Fitting a minibinder to a bacterial XRE family regulator

How can a small protein cover a surface where greasy side chains, charges and exposed backbone lie side by side? Burying the nonpolar parts pays, but polar groups that lose their water need new partners. This is the problem posed by a site made of helices and loops on a bacterial DNA-binding transcriptional regulator of the XRE family.

Target sequence: MDSLSDRLKKSRISVGLNQTELGKIIGVGKTTISMYETGNSTPSDEIKLKIAEYFNVSVDYLLGKTDIKNH

Starting binder: SKERKELRKLLRRLLRMNAKLNQAQKEQEKKDPALAKEIIQARAKFIAIAAAFYADKNPSKKHLKKLIKEAKKVIKAFKKIAKKVAKQQ

Computed backbone of the complex, before any changes:
Amino acid sequence: MDSLSDRLKKSRISVGLNQTELGKIIGVGKTTISMYETGNSTPSDEIKLKIAEYFNVSVDYLLGKTDIKNH
Amino acid sequence: SKERKELRKLLRRLLRMNAKLNQAQKEQEKKDPALAKEIIQARAKFIAIAAAFYADKNPSKKHLKKLIKEAKKVIKAFKKIAKKVAKQQ
């Protein structure tokens, strides 16, 4: 499933970060990252933008609306 | 600002390099623990710079220039580590 949860987890792993490290970068706790990646919580729009900017992907890609990251 | 754009570019470069260094860290943990520790420390500096960049909405030019200098040092450290890993192949 091309959910935000799946794309966030795949993006994090692809760049070699654990959940604690990503949380430090975007300003949330490890547990919050885990909830985002399991679909138990949805990031705010502000957090979605930070995630998209950090991974250099479009917000549309992050939300599963396209398979094109930003290339 | 020009400094903010430059720092973002450096951080994206470091992000791409970090993926390779994370894999190298795992491979070196038994083979060369000292090199693995060096990789961990360099990656920690990268993470701290990225966290500082995204935490501050209106950073001073002086602060951005400091972060740029730090990011360039981390790029050099990542490159030095990559060379050490390559010599062990």
């Amino acid at each position: 499933m091309d959910s935000l949860s799946d794309r966030l987890k795949k993006s994090r792993i692809s760049v070699g970060l654990n959940q604690t490290e990503l949380g430090k970068i975007i300003g949330v706790g490890k547990t919050t990252i885990s909830m985002y990646e399991t679909g138990n919580s949805t990031p705010s729009d502000e957090i979605k933008l930070k995630i998209a900017e950090y991974f250099n992907v479009s917000v549309d890609y992050l939300l599963g609306k396209t398979d094109i990251k930003n290339h | 600002s020009k400094e903010r754009k430059e720092l973002r570019k450096l951080l994206r470069r470091l992000l791409r390099m970090n993926a390779k260094l994370n894999q190298a860290q795992k491979e070196q943990e038994k083979k060369d623990p000292a090199l693995a520790k060096e990789i961990i420390q360099a990656r920690a500096k990268f993470i701290a710079i990225a966290a500082a960049f995204y935490a501050d909405k209106n950073p001073s030019k002086k602060h951005l220039k400091k972060l740029i200098k730090e990011a360039k040092k981390v790029i050099k450290a990542f490159k030095k580590i990559a060379k050490k890993v390559a010599k062990q192949q």

All structures and binding outcomes here are computed, and none has been measured. Each variant is compared with the reference, the best design up to that point, beginning with the starting binder. Substitutions are always in the binder, and target residues are identified as such.

Problem. Asn22, in the binder's first helix, rests on target Gly16. Tyr54, in the second helix, packs against target Ile25, Glu53 and Tyr54. What do Asn22Tyr and Tyr54Ile do together?

Solution. Predicted binding is essentially unchanged, so neither is kept. Tyr22 still covers the glycine, while Ile54 trades target Ile25 for Lys50. Binder Arg4 gains a salt bridge to target Glu53, and binder Asn18 a hydrogen bond to the target Gly16 backbone. Gains and losses may cancel.

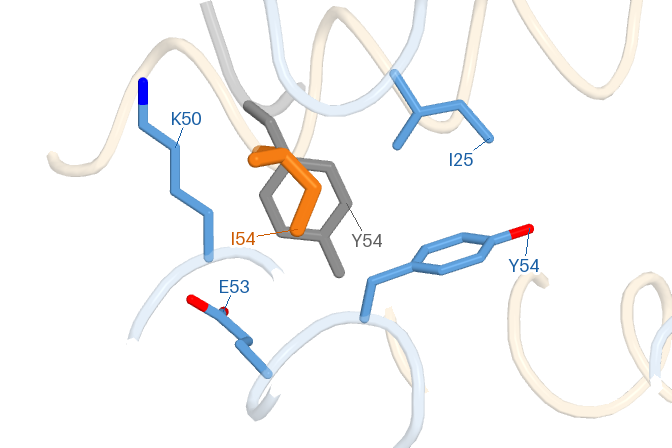
Tyr54Ile beside target Ile25, Lys50, Glu53 and Tyr54, with the old side chain gray, the new one orange and target residues blue. Only one of the repeated predictions is pictured each time, with dashes for its possible hydrogen bonds; a bond that most other predictions lack is treated as absent in the text.

Problem. Leu15, in the first helix, packs on target Val15 and Tyr54. In the second, Arg43 hydrogen-bonds to the target Gly16 backbone and pairs with target Glu21, while Phe46 grazes target Tyr54. How does a variant with Leu15Phe, Arg43Glu and Phe46Tyr fare?

Solution. The combination is predicted to impair binding severely and is discarded. No reliable binding arrangement emerges. Glutamate cannot donate arginine's hydrogen bond and would face another negative charge, a plausible cause, though the aromatic substitutions may contribute.

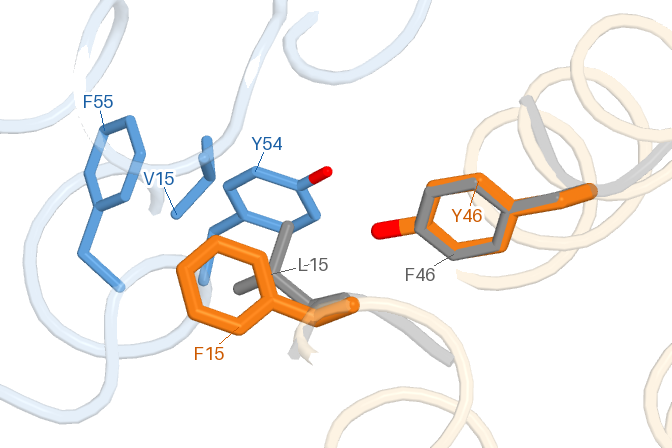
Leu15Phe and Phe46Tyr overlaid on the reference pose, near target Val15, Tyr54 and Phe55.

Problem. Binder Arg12 packs against and hydrogen-bonds to target Asn56, Ala19 sits on target Val15, and Arg43 links target Gly16 and Glu21. What follows from Arg12Asn, Ala19Thr and Arg43Asn?

Solution. Predicted binding falls sharply, and the reference stands. The model cannot place this binder with confidence. Asparagine lacks arginine's reach and charge, and threonine adds a branch beside target Val15, so there are several suspects.

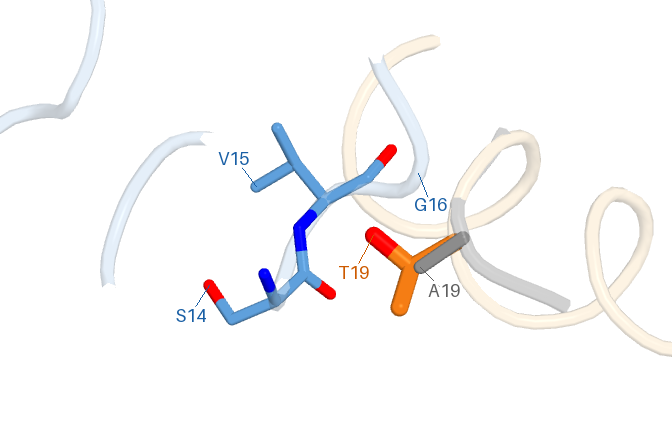
Ala19Thr overlaid on the reference pose, beside target Ser14, Val15 and Gly16.

Problem. Binder Leu15 touches target Val15 and Tyr54. In the second helix, Ile47 lies against target Leu17, Glu21, Lys24 and Ile25, and Phe53 brushes target Glu53. What is the effect of Leu15Gln, Ile47Val and Phe53Tyr?

Solution. This variant is predicted to improve binding greatly and becomes the reference. Gln15 preserves leucine's packing and adds hydrogen bonds to the backbone and side chain of target Tyr54. Val47 gives up only target Leu17, and Tyr53 remains peripheral. Binder Asn18 gains a bond to the target Gly16 backbone, while Arg12 loses its hold on target Asn56. Combining packing with polar bonding is a plausible benefit, but no substitution is isolated.

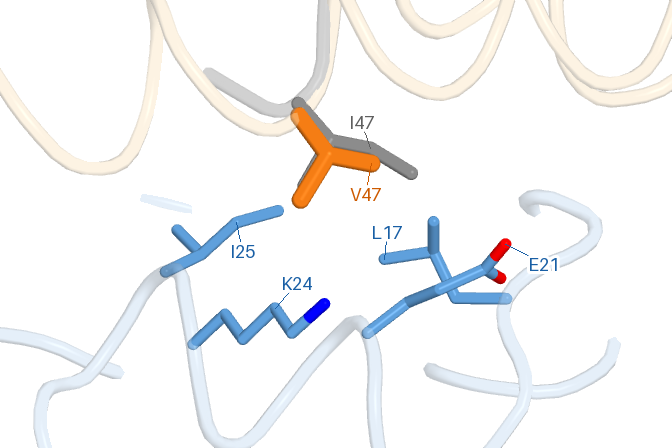
Ile47Val among target Leu17, Glu21, Lys24 and Ile25.

Problem. Binder Val47 meets target Glu21, Lys24 and Ile25, and binder Tyr54 meets target Ile25, Glu53 and Tyr54. How do Val47Trp and Tyr54Ala affect the complex?

Solution. They are predicted to impair binding heavily, and both are dropped. No dependable pose is found. Tryptophan probably crowds a space suited to valine, while alanine would leave the neighbouring patch uncovered.

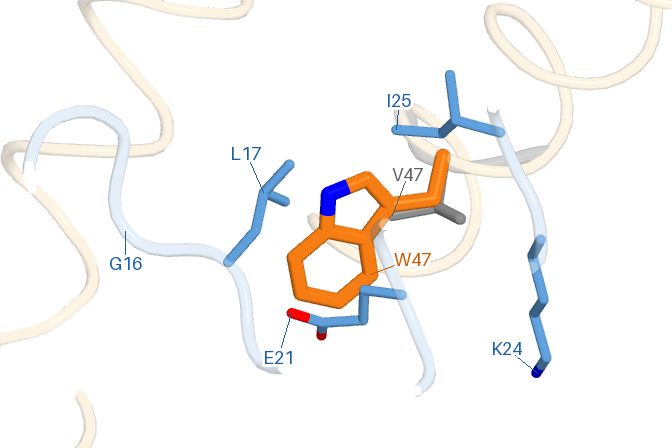
Val47Trp overlaid on the reference pose, with target Gly16, Leu17, Glu21, Lys24 and Ile25.

Problem. Binder Arg12 now only skims target Asn56, and Asn22 rests on target Gly16. What happens with Arg12Tyr and Asn22Thr?

Solution. A large loss of binding is predicted, so the reference is retained. Tyr12 is just as marginal a contact, Thr22 scarcely reaches the glycine, and binder Arg43 loses its salt bridge to target Glu21. The hold around the glycine loop may have loosened, although these contacts hardly explain so large an effect.

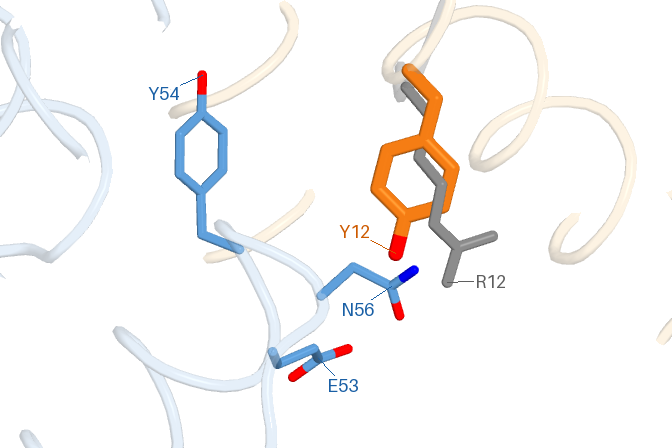
Arg12Tyr near target Glu53, Tyr54 and Asn56.

Problem. In the first helix, Arg8 pairs with target Glu53. Binder Arg43 engages target Gly16 and Glu21, and binder Tyr54 covers target Ile25, Glu53 and Tyr54. What results from Arg8Asn, Arg43Lys and Tyr54Phe?

Solution. The set is predicted to impair binding markedly and is not adopted. Asn8 has no lasting contact, Lys43 only grazes target Glu21, and Phe54 loses target Ile25. Binder Asn22 gains a bond to the target Gly16 backbone, but Asn18 and Ala19 let go of target Val15, and Lys57 loses a salt bridge to target Glu46. Charge alone seems insufficient at position 43, where arginine's broad guanidinium group can span separate partners.

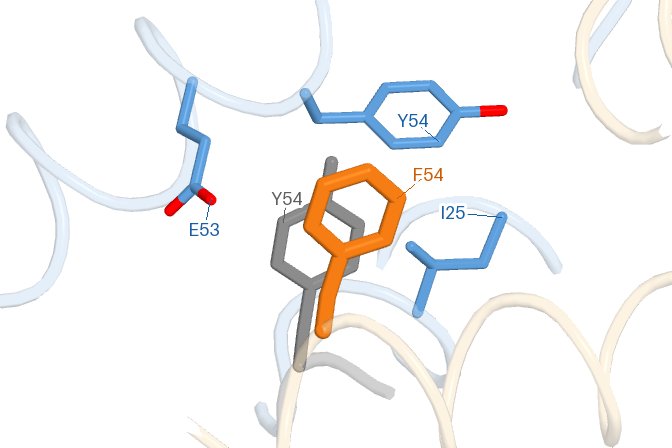
Tyr54Phe beside target Ile25, Glu53 and Tyr54.

Problem. Binder Gln15 packs on target Val15 and Tyr54 and hydrogen-bonds to the latter, while Asn22 touches target Gly16. What do Gln15Ser and Asn22Tyr change?

Solution. Predicted binding stays about level, and the reference remains. Ser15 makes only faint contact and loses the hydrogen bonds, while Tyr22 lies on the glycine. Either glutamine's bonds matter less than they appear to, or tyrosine compensates.

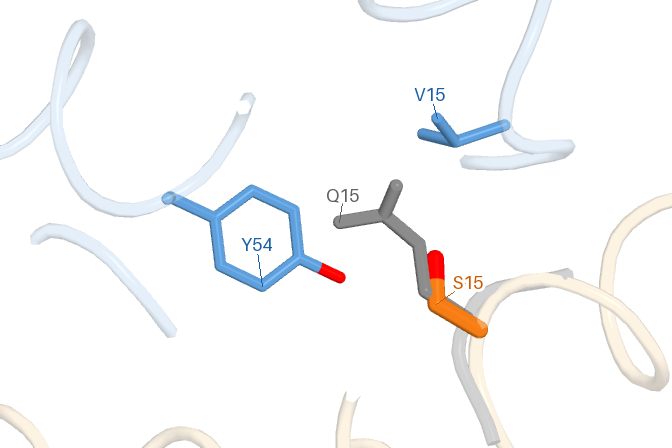
Gln15Ser beside target Val15 and Tyr54.

Problem. Binder Asn22 still touches target Gly16, and binder Tyr54 still covers target Ile25, Glu53 and Tyr54. What do Asn22Tyr and Tyr54Ile do in a binder carrying Gln15, Val47 and Tyr53?

Solution. Here the pair is predicted to improve binding, and both enter the reference. Tyr22 covers the glycine, and Ile54 adds target Lys50 while keeping all its predecessor's partners, including Ile25. Binder Tyr53 now packs on and hydrogen-bonds to target Glu53. The earlier Phe53 had no hydroxyl to offer, which may explain why the same pair was neutral before.

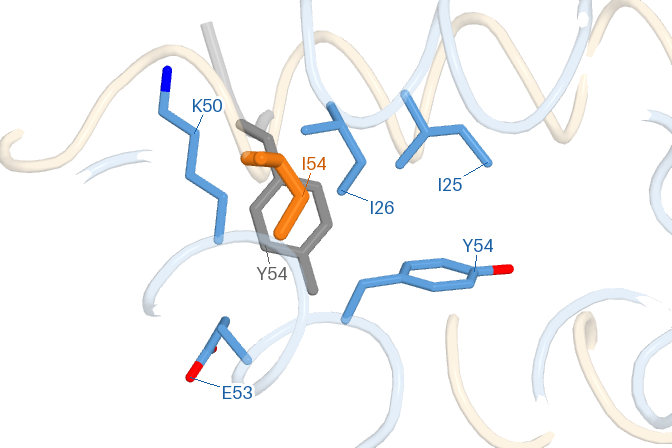
Tyr54Ile among target Ile25, Ile26, Lys50, Glu53 and Tyr54.

Problem. Binder Arg8 pairs with target Glu53, Ala19 contacts target Val15, and Ala51, in the second helix, lightly touches target Lys24 and Ile25. How do Arg8Gln, Ala19Arg and Ala51Phe fare?

Solution. Binding is predicted to suffer badly, and none is carried forward. The complex has no trustworthy pose. Large side chains replacing both alanines could hold the helices off the target, and glutamine cannot supply the lost charge.

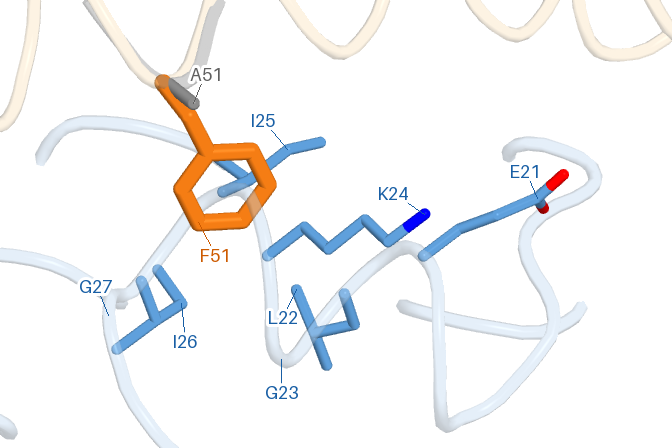
Ala51Phe overlaid on the reference pose, beside the target stretch from Glu21 to Gly27.

Problem. Binder Gln15 contacts target Val15 and Tyr54, Tyr22 covers target Gly16, and Ile54 packs on target Ile25, Lys50, Glu53 and Tyr54. What comes of Gln15Ile, Tyr22Lys and Ile54Leu?

Solution. These are predicted to impair binding greatly, leaving the reference in place. The binder shifts: Ile15 and Leu54 have no stable contacts, Lys22 brushes target Asn56, and binder Asn18 loses its bonds to the target Val15 and Gly16 backbone. Shape may matter as much as greasiness, but the movement obscures individual effects.

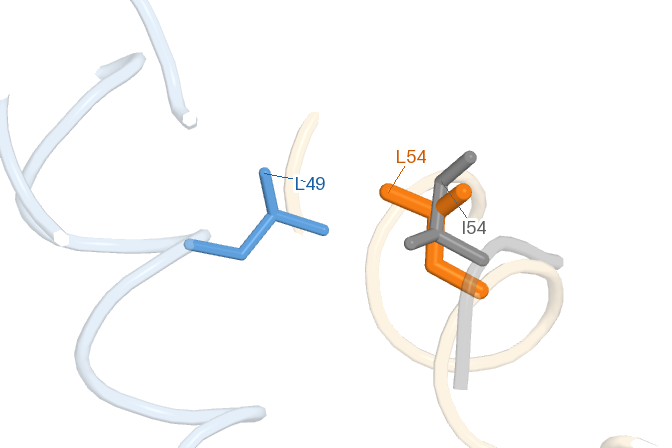
Ile54Leu near target Leu49, with the old binder overlaid on the new pose.

Problem. Binder Ala19 sits on target Val15, Ala51 skims target Lys24 and Ile25, and Tyr53 bonds to target Glu53. What is expected from Ala19Val, Ala51Val and Tyr53Met?

Solution. Predicted binding is weaker, so the variant is set aside. Val19 keeps its contact and Val51 packs more fully on target Lys24 and Ile25, but binder Val47 loses target Lys24 and Met53 finds no steady partner. The added packing apparently fails to repay these losses.

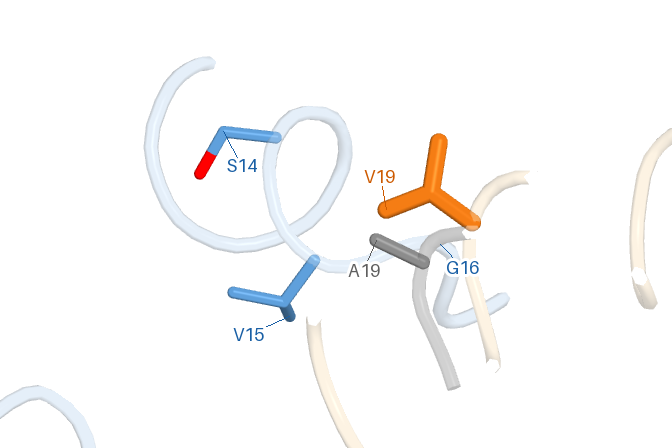
Ala19Val beside target Ser14, Val15 and Gly16.

Problem. Binder Arg43 bridges target Gly16 and Glu21, and Tyr53 both packs on and bonds to target Glu53. What do Arg43Trp and Tyr53Ser do?

Solution. The prediction is a steep decline in binding, and neither is retained. No convincing complex is modelled. Tryptophan offers bulk without charge, and serine's hydroxyl probably falls short of the glutamate.

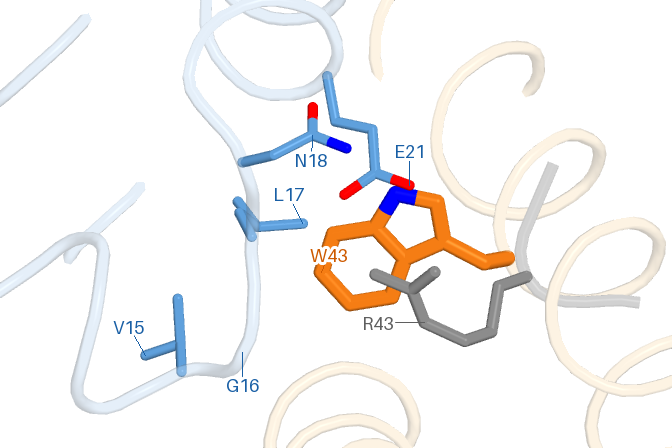
Arg43Trp overlaid on the reference pose, with target Val15, Gly16, Leu17, Asn18 and Glu21.

Problem. Binder Gln15 contacts target Val15 and Tyr54, Ala19 touches target Val15, and Ile54 lies against target Ile25, Lys50, Glu53 and Tyr54. What follows from Gln15Ile, Ala19Gly and Ile54Gln?

Solution. The trio is predicted to impair binding strongly and is rejected. Ile15 packs only on target Tyr54, Gly19 makes little contact, and Gln54 sits against target Ile25 and Ile26. Binder Tyr22 and Ala51 gain packing, but Asn18 loses target Gly16, Val47 loses target Lys24, and the Arg43 salt bridge breaks. Glycine may also loosen the helix, and a polar amide seems a poor cover for isoleucines.

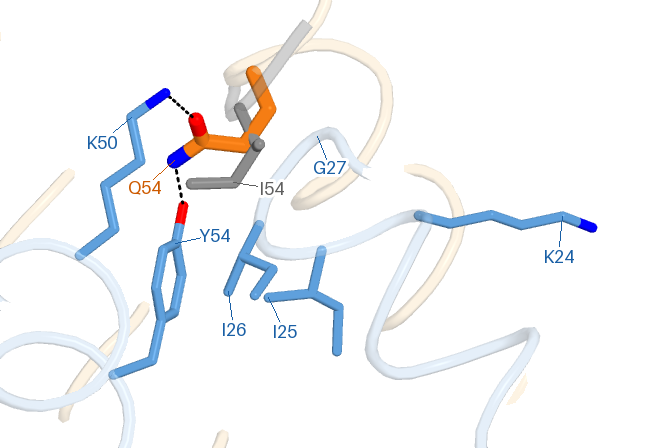
Ile54Gln near target Lys24, Ile25, Ile26, Lys50 and Tyr54, with the old binder overlaid on the new pose.

Problem. Along the second helix, Arg43 engages target Gly16 and Glu21, Val47 packs on target Glu21, Lys24 and Ile25, and Tyr53 bonds to target Glu53. How do Arg43Ala, Val47Leu and Tyr53Val perform?

Solution. Far poorer binding is predicted, and the reference holds. The binder's position becomes uncertain. Neither Ala43 nor Val53 has a side chain that can hydrogen-bond, which could explain the result without any fault in Leu47.

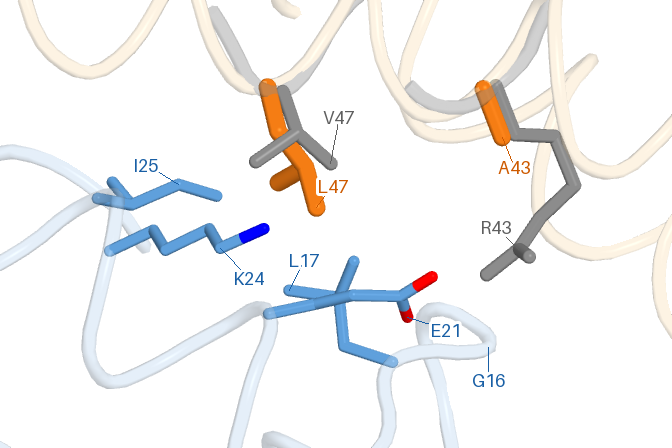
Val47Leu and Arg43Ala overlaid on the reference pose, with target Gly16, Leu17, Glu21, Lys24 and Ile25.

Problem. Binder Ala19 rests on target Val15, Phe46 grazes target Leu17 and Tyr54, and Lys57, in a loop, now has no steady contact. What is the effect of Ala19Pro, Phe46His and Lys57Pro?

Solution. The variant is predicted to improve binding and becomes the reference. Pro19 touches both target Val15 and Gly16, His46 only brushes target Tyr54, and Pro57 stays clear. Binder Gln15 switches its hydrogen bond from the side chain of target Tyr54 to its backbone. Proline usually strains a helix, but its compact ring may fit well here, and Pro57 may stiffen the loop. Their contributions cannot be separated.

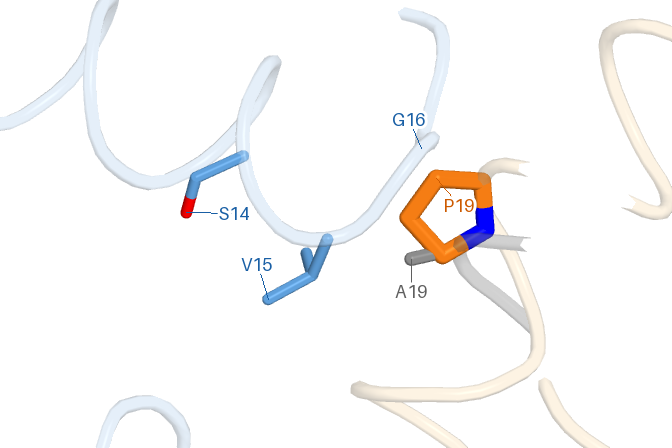
Ala19Pro beside target Ser14, Val15 and Gly16.

Problem. Lys2, in the first helix, and Lys37 and Gln41, in the second, make no lasting contact with the target. What do Lys2Arg, Lys37Gln and Gln41Lys do?

Solution. No appreciable change in binding is predicted, and they are not kept. The new residues also stay off the target, and the net charge is the same, which probably explains the indifference.

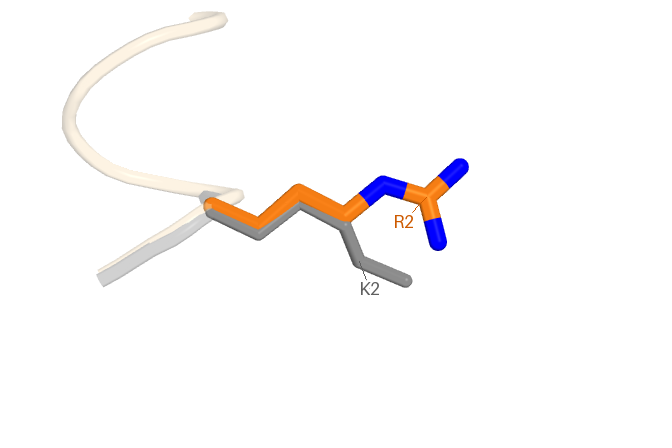
Lys2Arg, with no target residue close enough to be drawn.

The best design overall carries Leu15Gln, Ala19Pro, Asn22Tyr, Phe46His, Ile47Val, Phe53Tyr, Tyr54Ile and Lys57Pro. Its interface is modelled with confidence, and it is predicted to bind far better than the starting binder.

Final binder: SKERKELRKLLRRLQRMNPKLYQAQKEQEKKDPALAKEIIQARAKHVAIAAAYIADPNPSKKHLKKLIKEAKKVIKAFKKIAKKVAKQQ

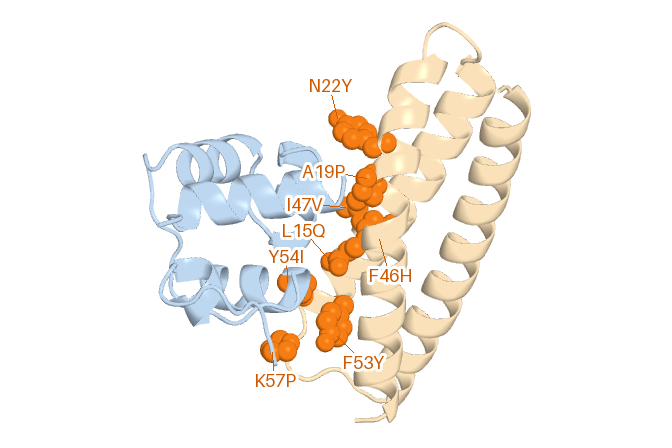
The whole final complex, with the target pale blue, the binder pale orange and side chains that differ from the start as orange spheres.

The predictions favor a binder that satisfies the target's exposed backbone and acidic side chains. Binder Arg43 joins target Gly16 to Glu21, and every variant replacing it fares much worse, though always alongside other substitutions. Binder Asn18 bonds to the backbone of target Val15 and Gly16. Target Glu53 takes salt bridges from binder Arg4 and Arg8 and a hydrogen bond from Tyr53, while Arg8 and Arg12 also meet target Asn56.

Between these polar contacts, the predictions favor compact packing: binder Pro19 on target Val15 and Gly16, Val47 and Ala50 over target Ile25, and Ile54 against target Lys50, Glu53 and Tyr54. Tyrosine suits binder position 22, over the glycine. Glutamine at position 15 both packs and hydrogen-bonds, although serine is tolerated there alongside Tyr22. With the caution that all were tested in combination, the changes to avoid are removing Arg8, Arg43 or the tyrosine at 53, placing isoleucine or phenylalanine at 15, putting very bulky residues at 19, 47 or 51, and using a tiny side chain or glutamine at 54.